# Nanobody substitutions against a cupin domain protein

The target is a Cupin 2 conserved barrel domain-containing protein from the Terrabacteria group.

Target sequence: MIAEQFFMSAATQKVIEPVIKDENLHYMHMVLPQGEGLPVHRTNATVYMTVVSGILTLQLADETPIRVETKTVLKIPFDVKMDARNEGSEILELFVVKAPAPKA

Starting nanobody, numbered sequentially along the chain: EVQLVESGGGLVQTGDSLRLSCAASGSVSSDDTMAWFRQAPGKQRELVARVFSYGKPQYADFAKVRFTISRDTAKQTVYLQMSSLRPEDTAVYYCAVEGYIGDYWGQGTQVTVSS

Folding the sequences together gives this model.
């Protein structure tokens, strides 16, 4: 079959799962319950982050944190300090793509 | 810093079983996915199996029937039970922690399956 299919978990607990990891990109699925988040870090690639459901609280570098709602895609440059978390009351679901793929 | 140490590799015969273990030391997040990859000589590294933080496994098609991945979160250890081994399973098997920030890899353990 020409199309290769990849499946994502339907979990409601915290999940940070790879969906596709190849030479072109890394495609991640994330489920972040209330109060959960990613470790604070600097981006190692250009990041395309989609808020699928819930509300993302995002702080980049020294900027004031912003709240990002569903159906929003963020493009975040390489080498930016990021703090991404769920301060809302609903489960936060994200698709996160790094392209070009970061080198190991 | 995370360090991954694989063990359990070796020389076995076709049809044998083998259990690989990988212990992680350092600050491994309980949210991270743990995985096994393999690389045969002259081939690209390929996924064998991964296990998500909540225990759900995912397998490559070639591994789905013959291999079982499991993890012990308390020991920060992931296992690969391999059965009905074939010569084509000969490879260096690498343990990995797949995190959002980046991946950590072990040094690899050699599995050689003789006919």
């Amino acid at each position: 079959m020409i199309a290769e299919q990849f499946f994502m978990s339907a979990a409601t607990q915290k999940v940070i799962e790879p969906v596709i990891k190849d030479e072109n990109l890394h495609y991640m699925h994330m489920v972040l319950p209330q109060g959960e988040g990613l470790p604070v870090h600097r981006t190692n690639a250009t990041v395309y982050m989609t808020v699928v459901s819930g509300i993302l609280t995002l702080q980049l570098a020294d900027e004031t944190p912003i709240r990002v709602e569903t159906k929003t895609v963020l493009k975040i440059p390489f080498d930016v300090k990021m703090d991404a978390r769920n301060e809302g009351s609903e489960i936060l679901e994200l698709f996160v793509v790094k392209a070009p793929a970061p080198k190991a | 810093e995370v360090q991954l140490v694989e063990s359990g590799g070796g020389l076995v015969q076709t049809g044998d079983s083998l259990r690989l273990s990988c212990a992680a030391s350092g600050s491994v997040s309980s949210d991270d996915t743990m995985a096994w990859f393999r690389q045969a000589p002259g081939k690209q590294r390929e996924l064998v199996a991964r296990v998500f933080s909540y225990g759900k496994p995912q397998y490559a098609d070639f591994a789905k029937v013959r291999f079982t991945i499991s993890r012990d979160t308390a020991k920060q250890t992931v296992y690969l039970q391999m059965s009905s081994l074939r010569p084509e399973d000969t490879a260096v098997y690498y343990c990995a922690v797949e995190g959002y920030i980046g991946d950590y890899w072990g040094q690899g353990t050699q599995v050689t399956v003789s006919s």

All structures and binding effects here are computed rather than measured, and may be mistaken.

## Round 1: T33S and E98L

With T33S in CDR1 and E98L in CDR3, the nanobody is inferior to the start by the score. One substitution removes a methyl group, and the other trades an acid for a hydrophobic side chain. Neither design can be placed reliably on the target, so contacts cannot explain the difference. The start remains the running best.

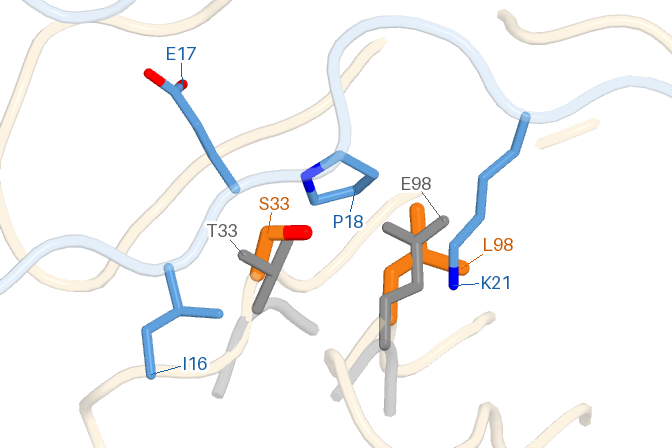
E98L and T33S with target I16, E17, P18 and K21, showing old side chains in gray, new ones in orange and target residues in blue. Each close-up shows one of several predicted models, with close polar atoms joined by dashes; the text goes by what most predictions agree on, which may be fewer bonds.

## Round 2: D31F and G55N

D31F in CDR1 and G55N in CDR2 raise the predicted affinity. The nanobody now takes a defined pose, with F31 against target S9, V15 and E17, while N55 makes no lasting contact. Replacing an acid with an aromatic ring near target E17 may relieve repulsion and add packing, though the effects of the two substitutions cannot be separated. Both carry forward.

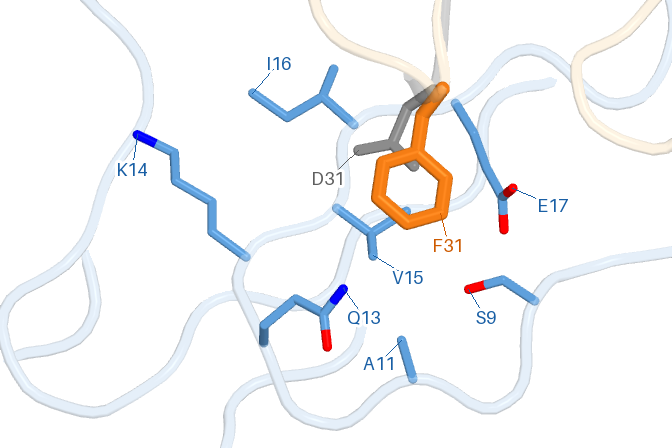
D31F with target S9, V15 and E17, with the old binder laid onto the new pose.

## Round 3: F31W, K56T and Y100F

The variant carrying F31W, K56T and Y100F is predicted to bind more weakly than the running best. Before the change, K56 in CDR2 lies against target E4 and F6 and forms a salt bridge with that E4. Y100 in CDR3 sits among target I16, M28, M30, H41, V96 and K98, its backbone hydrogen-bonded to the last. The variant has no dependable pose and is dropped. The bulkier ring at 31, the lost charge or the missing tyrosine hydroxyl could be responsible.

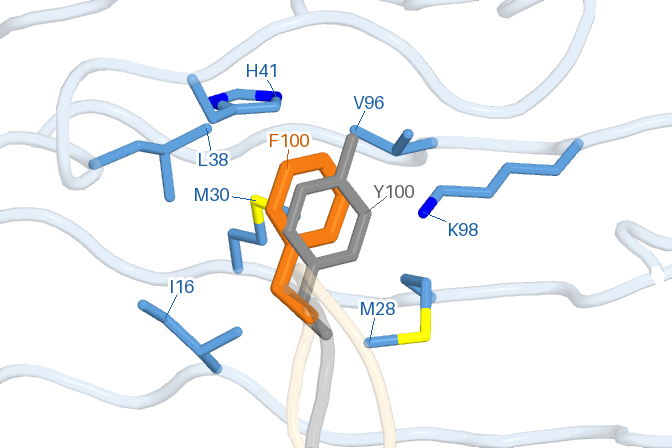
Y100F with target I16, M28, M30, H41, V96 and K98.

## Round 4: K56R and G102E

K56R and G102E together are superior by the score. R56 keeps the contact with target F6 and exchanges lysine's salt bridge to target E4 for a hydrogen bond to the backbone of target V19. Arginine's broad guanidinium group may reach that backbone more easily. E102 in CDR3 has no consistent target partner, so contacts do not reveal its contribution. The pair joins the running best.

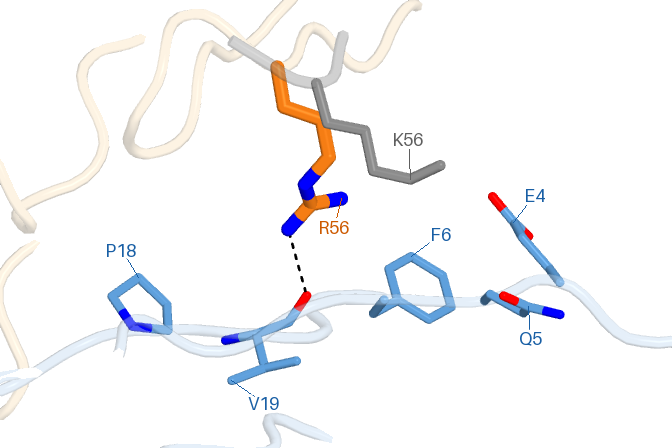
K56R with target E4, F6 and V19.

## Round 5: T33E, F52A and E98S

Predicted affinity is much lower with T33E, F52A and E98S. In the running best, F52 in CDR2 rests on target P18 and K21, T33 grazes the same residues, and E98 forms a salt bridge with target K21. Removing both the ring and the acid at 98 plausibly weakens the hold on this patch, and the variant finds no clear pose. It is set aside.

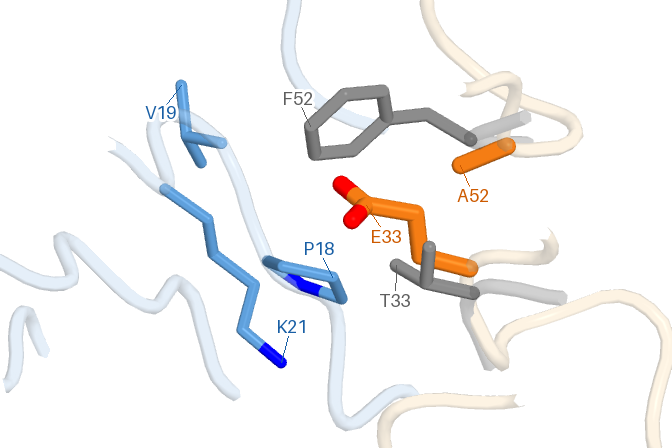
F52A and T33E with target P18, V19 and K21.

## Round 6: T33S and E98L

T33S and E98L, now made on the current running best, are far inferior by the score and are not kept. The variant's placement is uncertain. T33 only brushes the target, so the likelier cause is leucine's inability to replace the salt bridge from E98 to target K21.

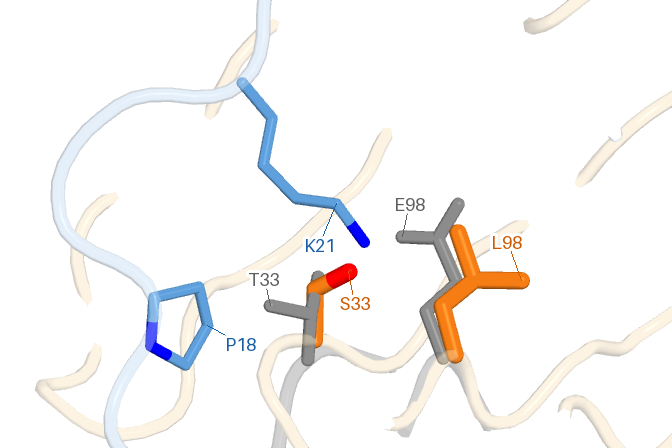
T33S and E98L with target P18 and K21, with the variant laid onto the earlier pose.

## Round 7: R50N, R56K and Y100F

Combining R50N, R56K and Y100F gives a design predicted to bind much more weakly. R50 in CDR2 lies against target K21 despite their like charges, yet removing that apparent repulsion does not save this combination, which lacks a reliable pose. The loss could come from R50's packing, R56's bond to target V19 or Y100's hydroxyl. The running best stands.

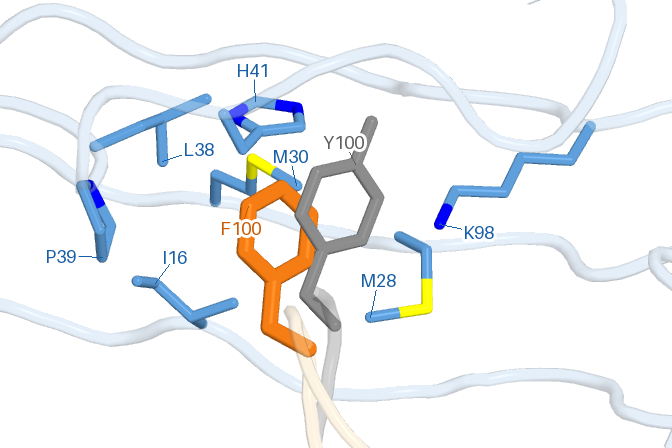
Y100F with target I16, M28, M30 and K98.

## Round 8: S53G and Y100M

S53G and Y100M lower the predicted affinity sharply. S53 in CDR2 has no stable target contact, whereas Y100 nestles against target I16, M28, M30, V96 and K98. Flexible methionine may fill this largely hydrophobic site less well, and glycine may loosen CDR2. No convincing pose emerges, and both are dropped.

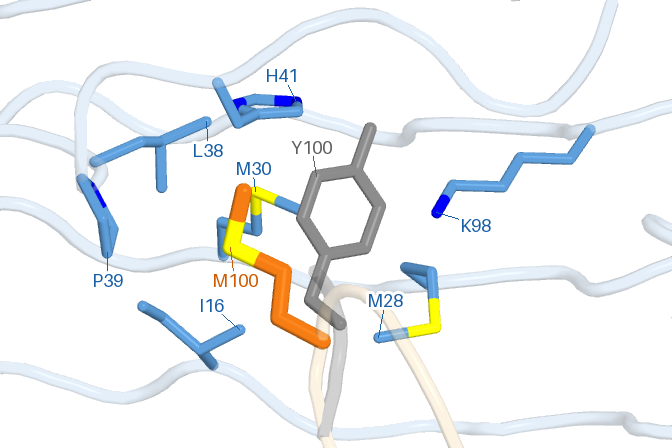
Y100M with target I16, M28, M30 and K98.

## Round 9: Y54F and R56N

The CDR2 pair Y54F and R56N is far inferior by the score. Y54 only skims target S9, while R56 contacts target F6 and bonds to the V19 backbone. Asparagine may be too short to do the same, but without a trustworthy pose, the lost hydroxyl at 54 cannot be ruled out. Neither is kept.

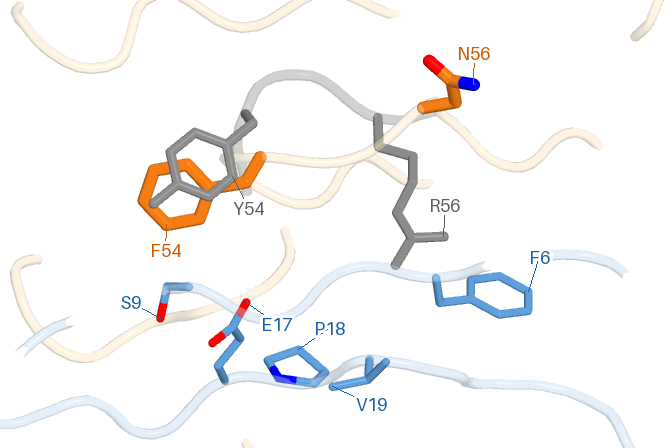
R56N and Y54F with target F6, S9 and V19, with the variant laid onto the earlier pose.

## Round 10: R50K and F52K

With R50K and F52K, the nanobody is predicted to bind far more weakly. Position 50 stays positive, and the ring covering target P18 and K21 becomes another cation. Lost packing and repulsion from target K21 could explain why the variant has no settled pose. The running best is unchanged.

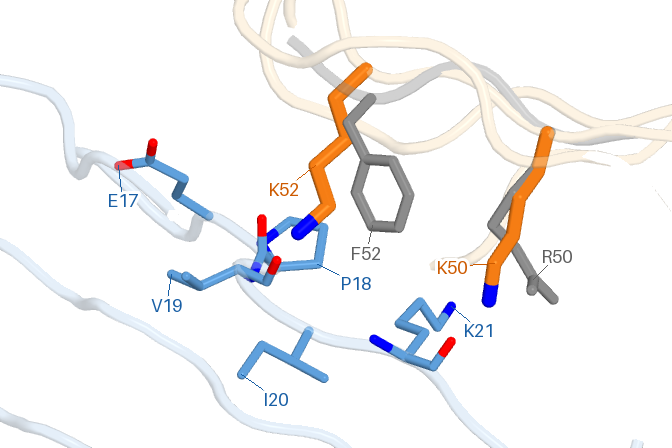
F52K and R50K with target P18 and K21, with the variant laid onto the earlier pose.

## Round 11: F31K and R50Q

F31K and R50Q leave the predicted affinity much lower. They remove the ring lying on target V15 and E17 and the arginine beside target K21. Either loss of packing might matter, but the variant cannot be positioned with confidence. It is discarded.

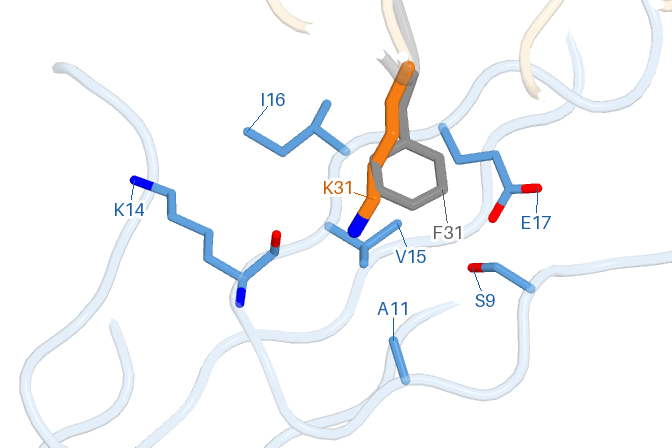
F31K with target V15 and E17, with the variant laid onto the earlier pose.

## Round 12: V28I, T33S and S53T

The design with V28I, T33S and S53T is predicted to bind much more tightly, and becomes the running best. S33 settles against target P18, which T33 only grazed. Binder positions 28 and 53 make no persistent contact before or after.

The pose also moves. D32 now packs against target I16 and hydrogen-bonds to its backbone, and F52 gains contact with target E17. F31 leaves target V15 and E17, and R50's charge is no longer close to target K21. The smaller serine may let CDR1 sit closer to this strand, although the other two substitutions could help by shaping the loops.

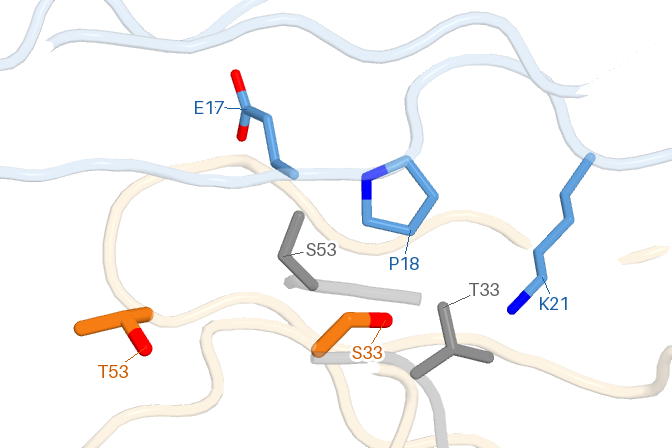
T33S and S53T with target E17, P18 and K21.

## Round 13: N55H and E98Y

N55H with E98Y is far inferior by the score. In the running best, N55 hydrogen-bonds to target E17 and the backbone of target F7, and lies against target M8 and S9. Histidine may not reproduce the small amide's geometry, and tyrosine lacks the charge that pairs E98 with target K21. The variant loses its defined pose and is dropped.

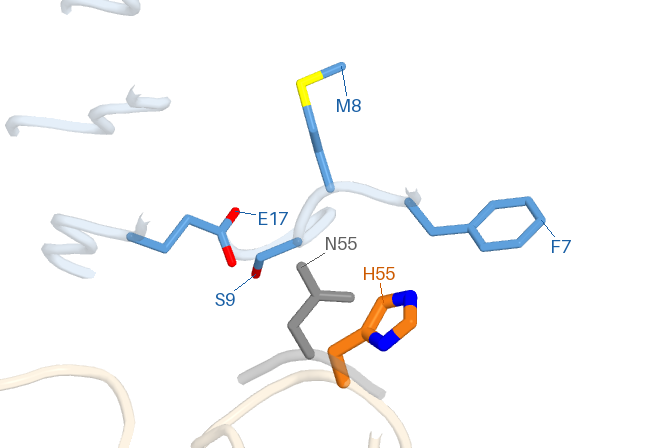
N55H with target F7, M8, S9 and E17.

## Round 14: F52L, E98L and D103N

After F52L, E98L and D103N, predicted affinity is far lower. E98 and D103 in CDR3 both form salt bridges with target K21, and both become neutral. Leucine also replaces the flat ring on target E17 and P18. No reliable pose remains, consistent with a need for acids around that lysine, though the ring may matter too. None carries forward.

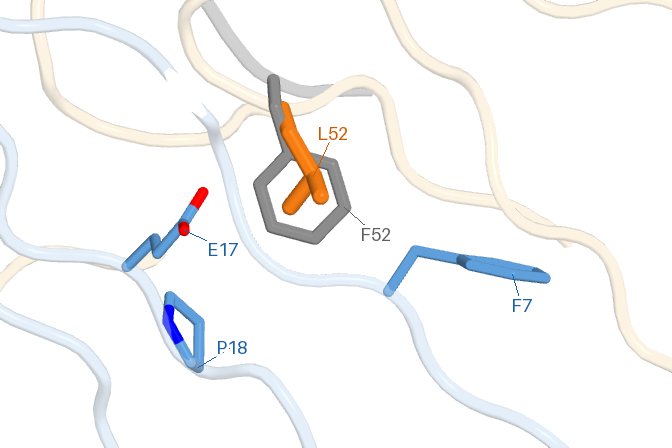
F52L with target F7, E17 and P18, with the variant laid onto the earlier pose.

## Round 15: D32Y and I101H

D32Y and I101H yield a design predicted to bind much more weakly. Y32 spreads over target I16, P18 and M28 and hydrogen-bonds to target K21, but lacks aspartate's bond to the target I16 backbone. H101 trades isoleucine's contact with target H41 for target N44, which it touches and bonds to through its own backbone. The new contacts do not readily explain the drop; those they replace may simply be worth more. The running best stays.

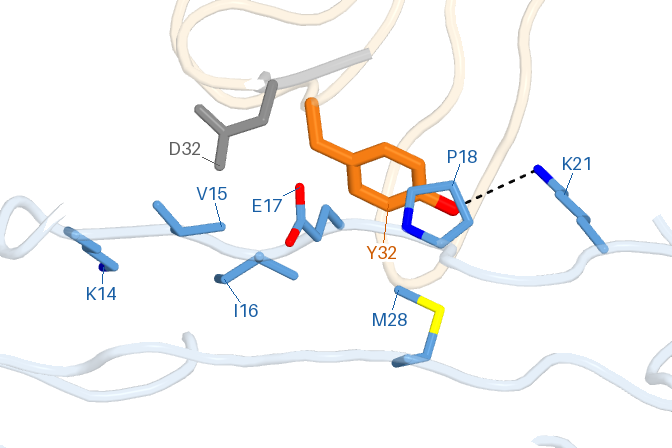
D32Y with target I16, P18, K21 and M28.

## Round 16: N55G and R56K

N55G and R56K, both returns to starting residues, are far inferior by the score. G55 merely brushes target F7, without asparagine's hydrogen bonds, and K56 loses arginine's contact with that ring. The nanobody shifts: F31 returns to target V15 and E17 and R50 to target K21, while D32 releases target I16 and S33 leaves target P18. This suggests that the CDR2 pair helps hold CDR1 in place. N55 and R56 are retained.

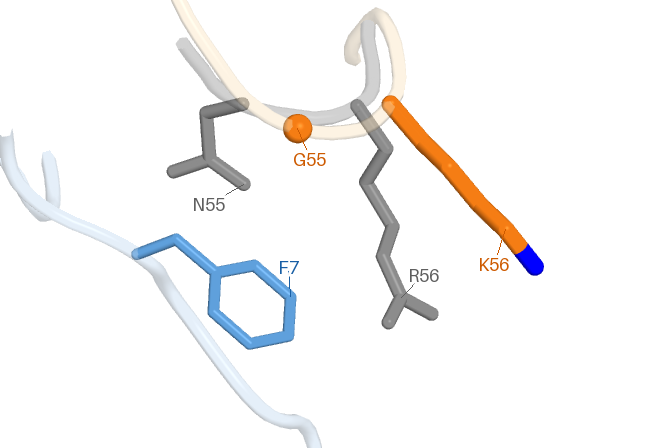
N55G and R56K with target F7, with the old binder laid onto the new pose.

## Round 17: R50Y and E98Y

R50Y and E98Y bring a much lower predicted affinity. Y50 rests on target P18, which R50 hardly reached, and Y98 lies against target P18 and K21. However, the salt bridge from E98 disappears, as does the hydrogen bond from Q58 to the target V19 backbone. Added aromatic packing apparently fails to repay these polar losses, and neither substitution is kept.

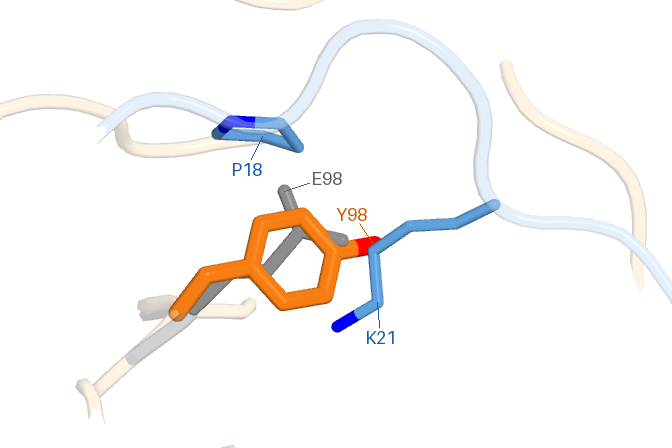
E98Y with target P18 and K21.

## The design with V28I, D31F, T33S, S53T, G55N, K56R and G102E

The best design overall comes from round 12. It is far superior to the start by the score, and its interface is modelled with moderate confidence.

Final sequence: EVQLVESGGGLVQTGDSLRLSCAASGSISSFDSMAWFRQAPGKQRELVARVFTYNRPQYADFAKVRFTISRDTAKQTVYLQMSSLRPEDTAVYYCAVEGYIEDYWGQGTQVTVSS

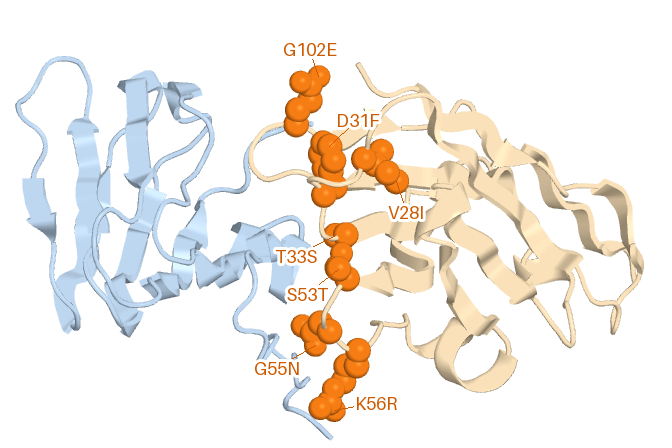
The whole final complex, with the target in pale blue, the binder in pale orange and side chains that differ from the start as orange spheres.

## What this target wants from a binder

Substitutions come in groups here, so preferences at single positions are inferences. In CDR3, the predictions favor acids at 98 and 103 to pair with target K21, tyrosine at 100 among target M28, M30, L38, H41, V96 and K98, and hydrophobic I101 against target H41.

In CDR2, they favor aromatic F52 on target E17 and P18, and Y54 on target A11, Q13 and V15. The small amide N55 bonds to target E17 and the F7 backbone, the long R56 lies against target F7, and Q58 bonds to the target V19 backbone. In CDR1, compact polar residues fit, with D32 at the target I16 backbone and S33 on target P18.

The predictions disfavor combinations that neutralize the acids near target K21, replace F52 or Y100, or shorten R56. They also argue against adding large rings at the expense of salt bridges or hydrogen bonds to the target's backbone.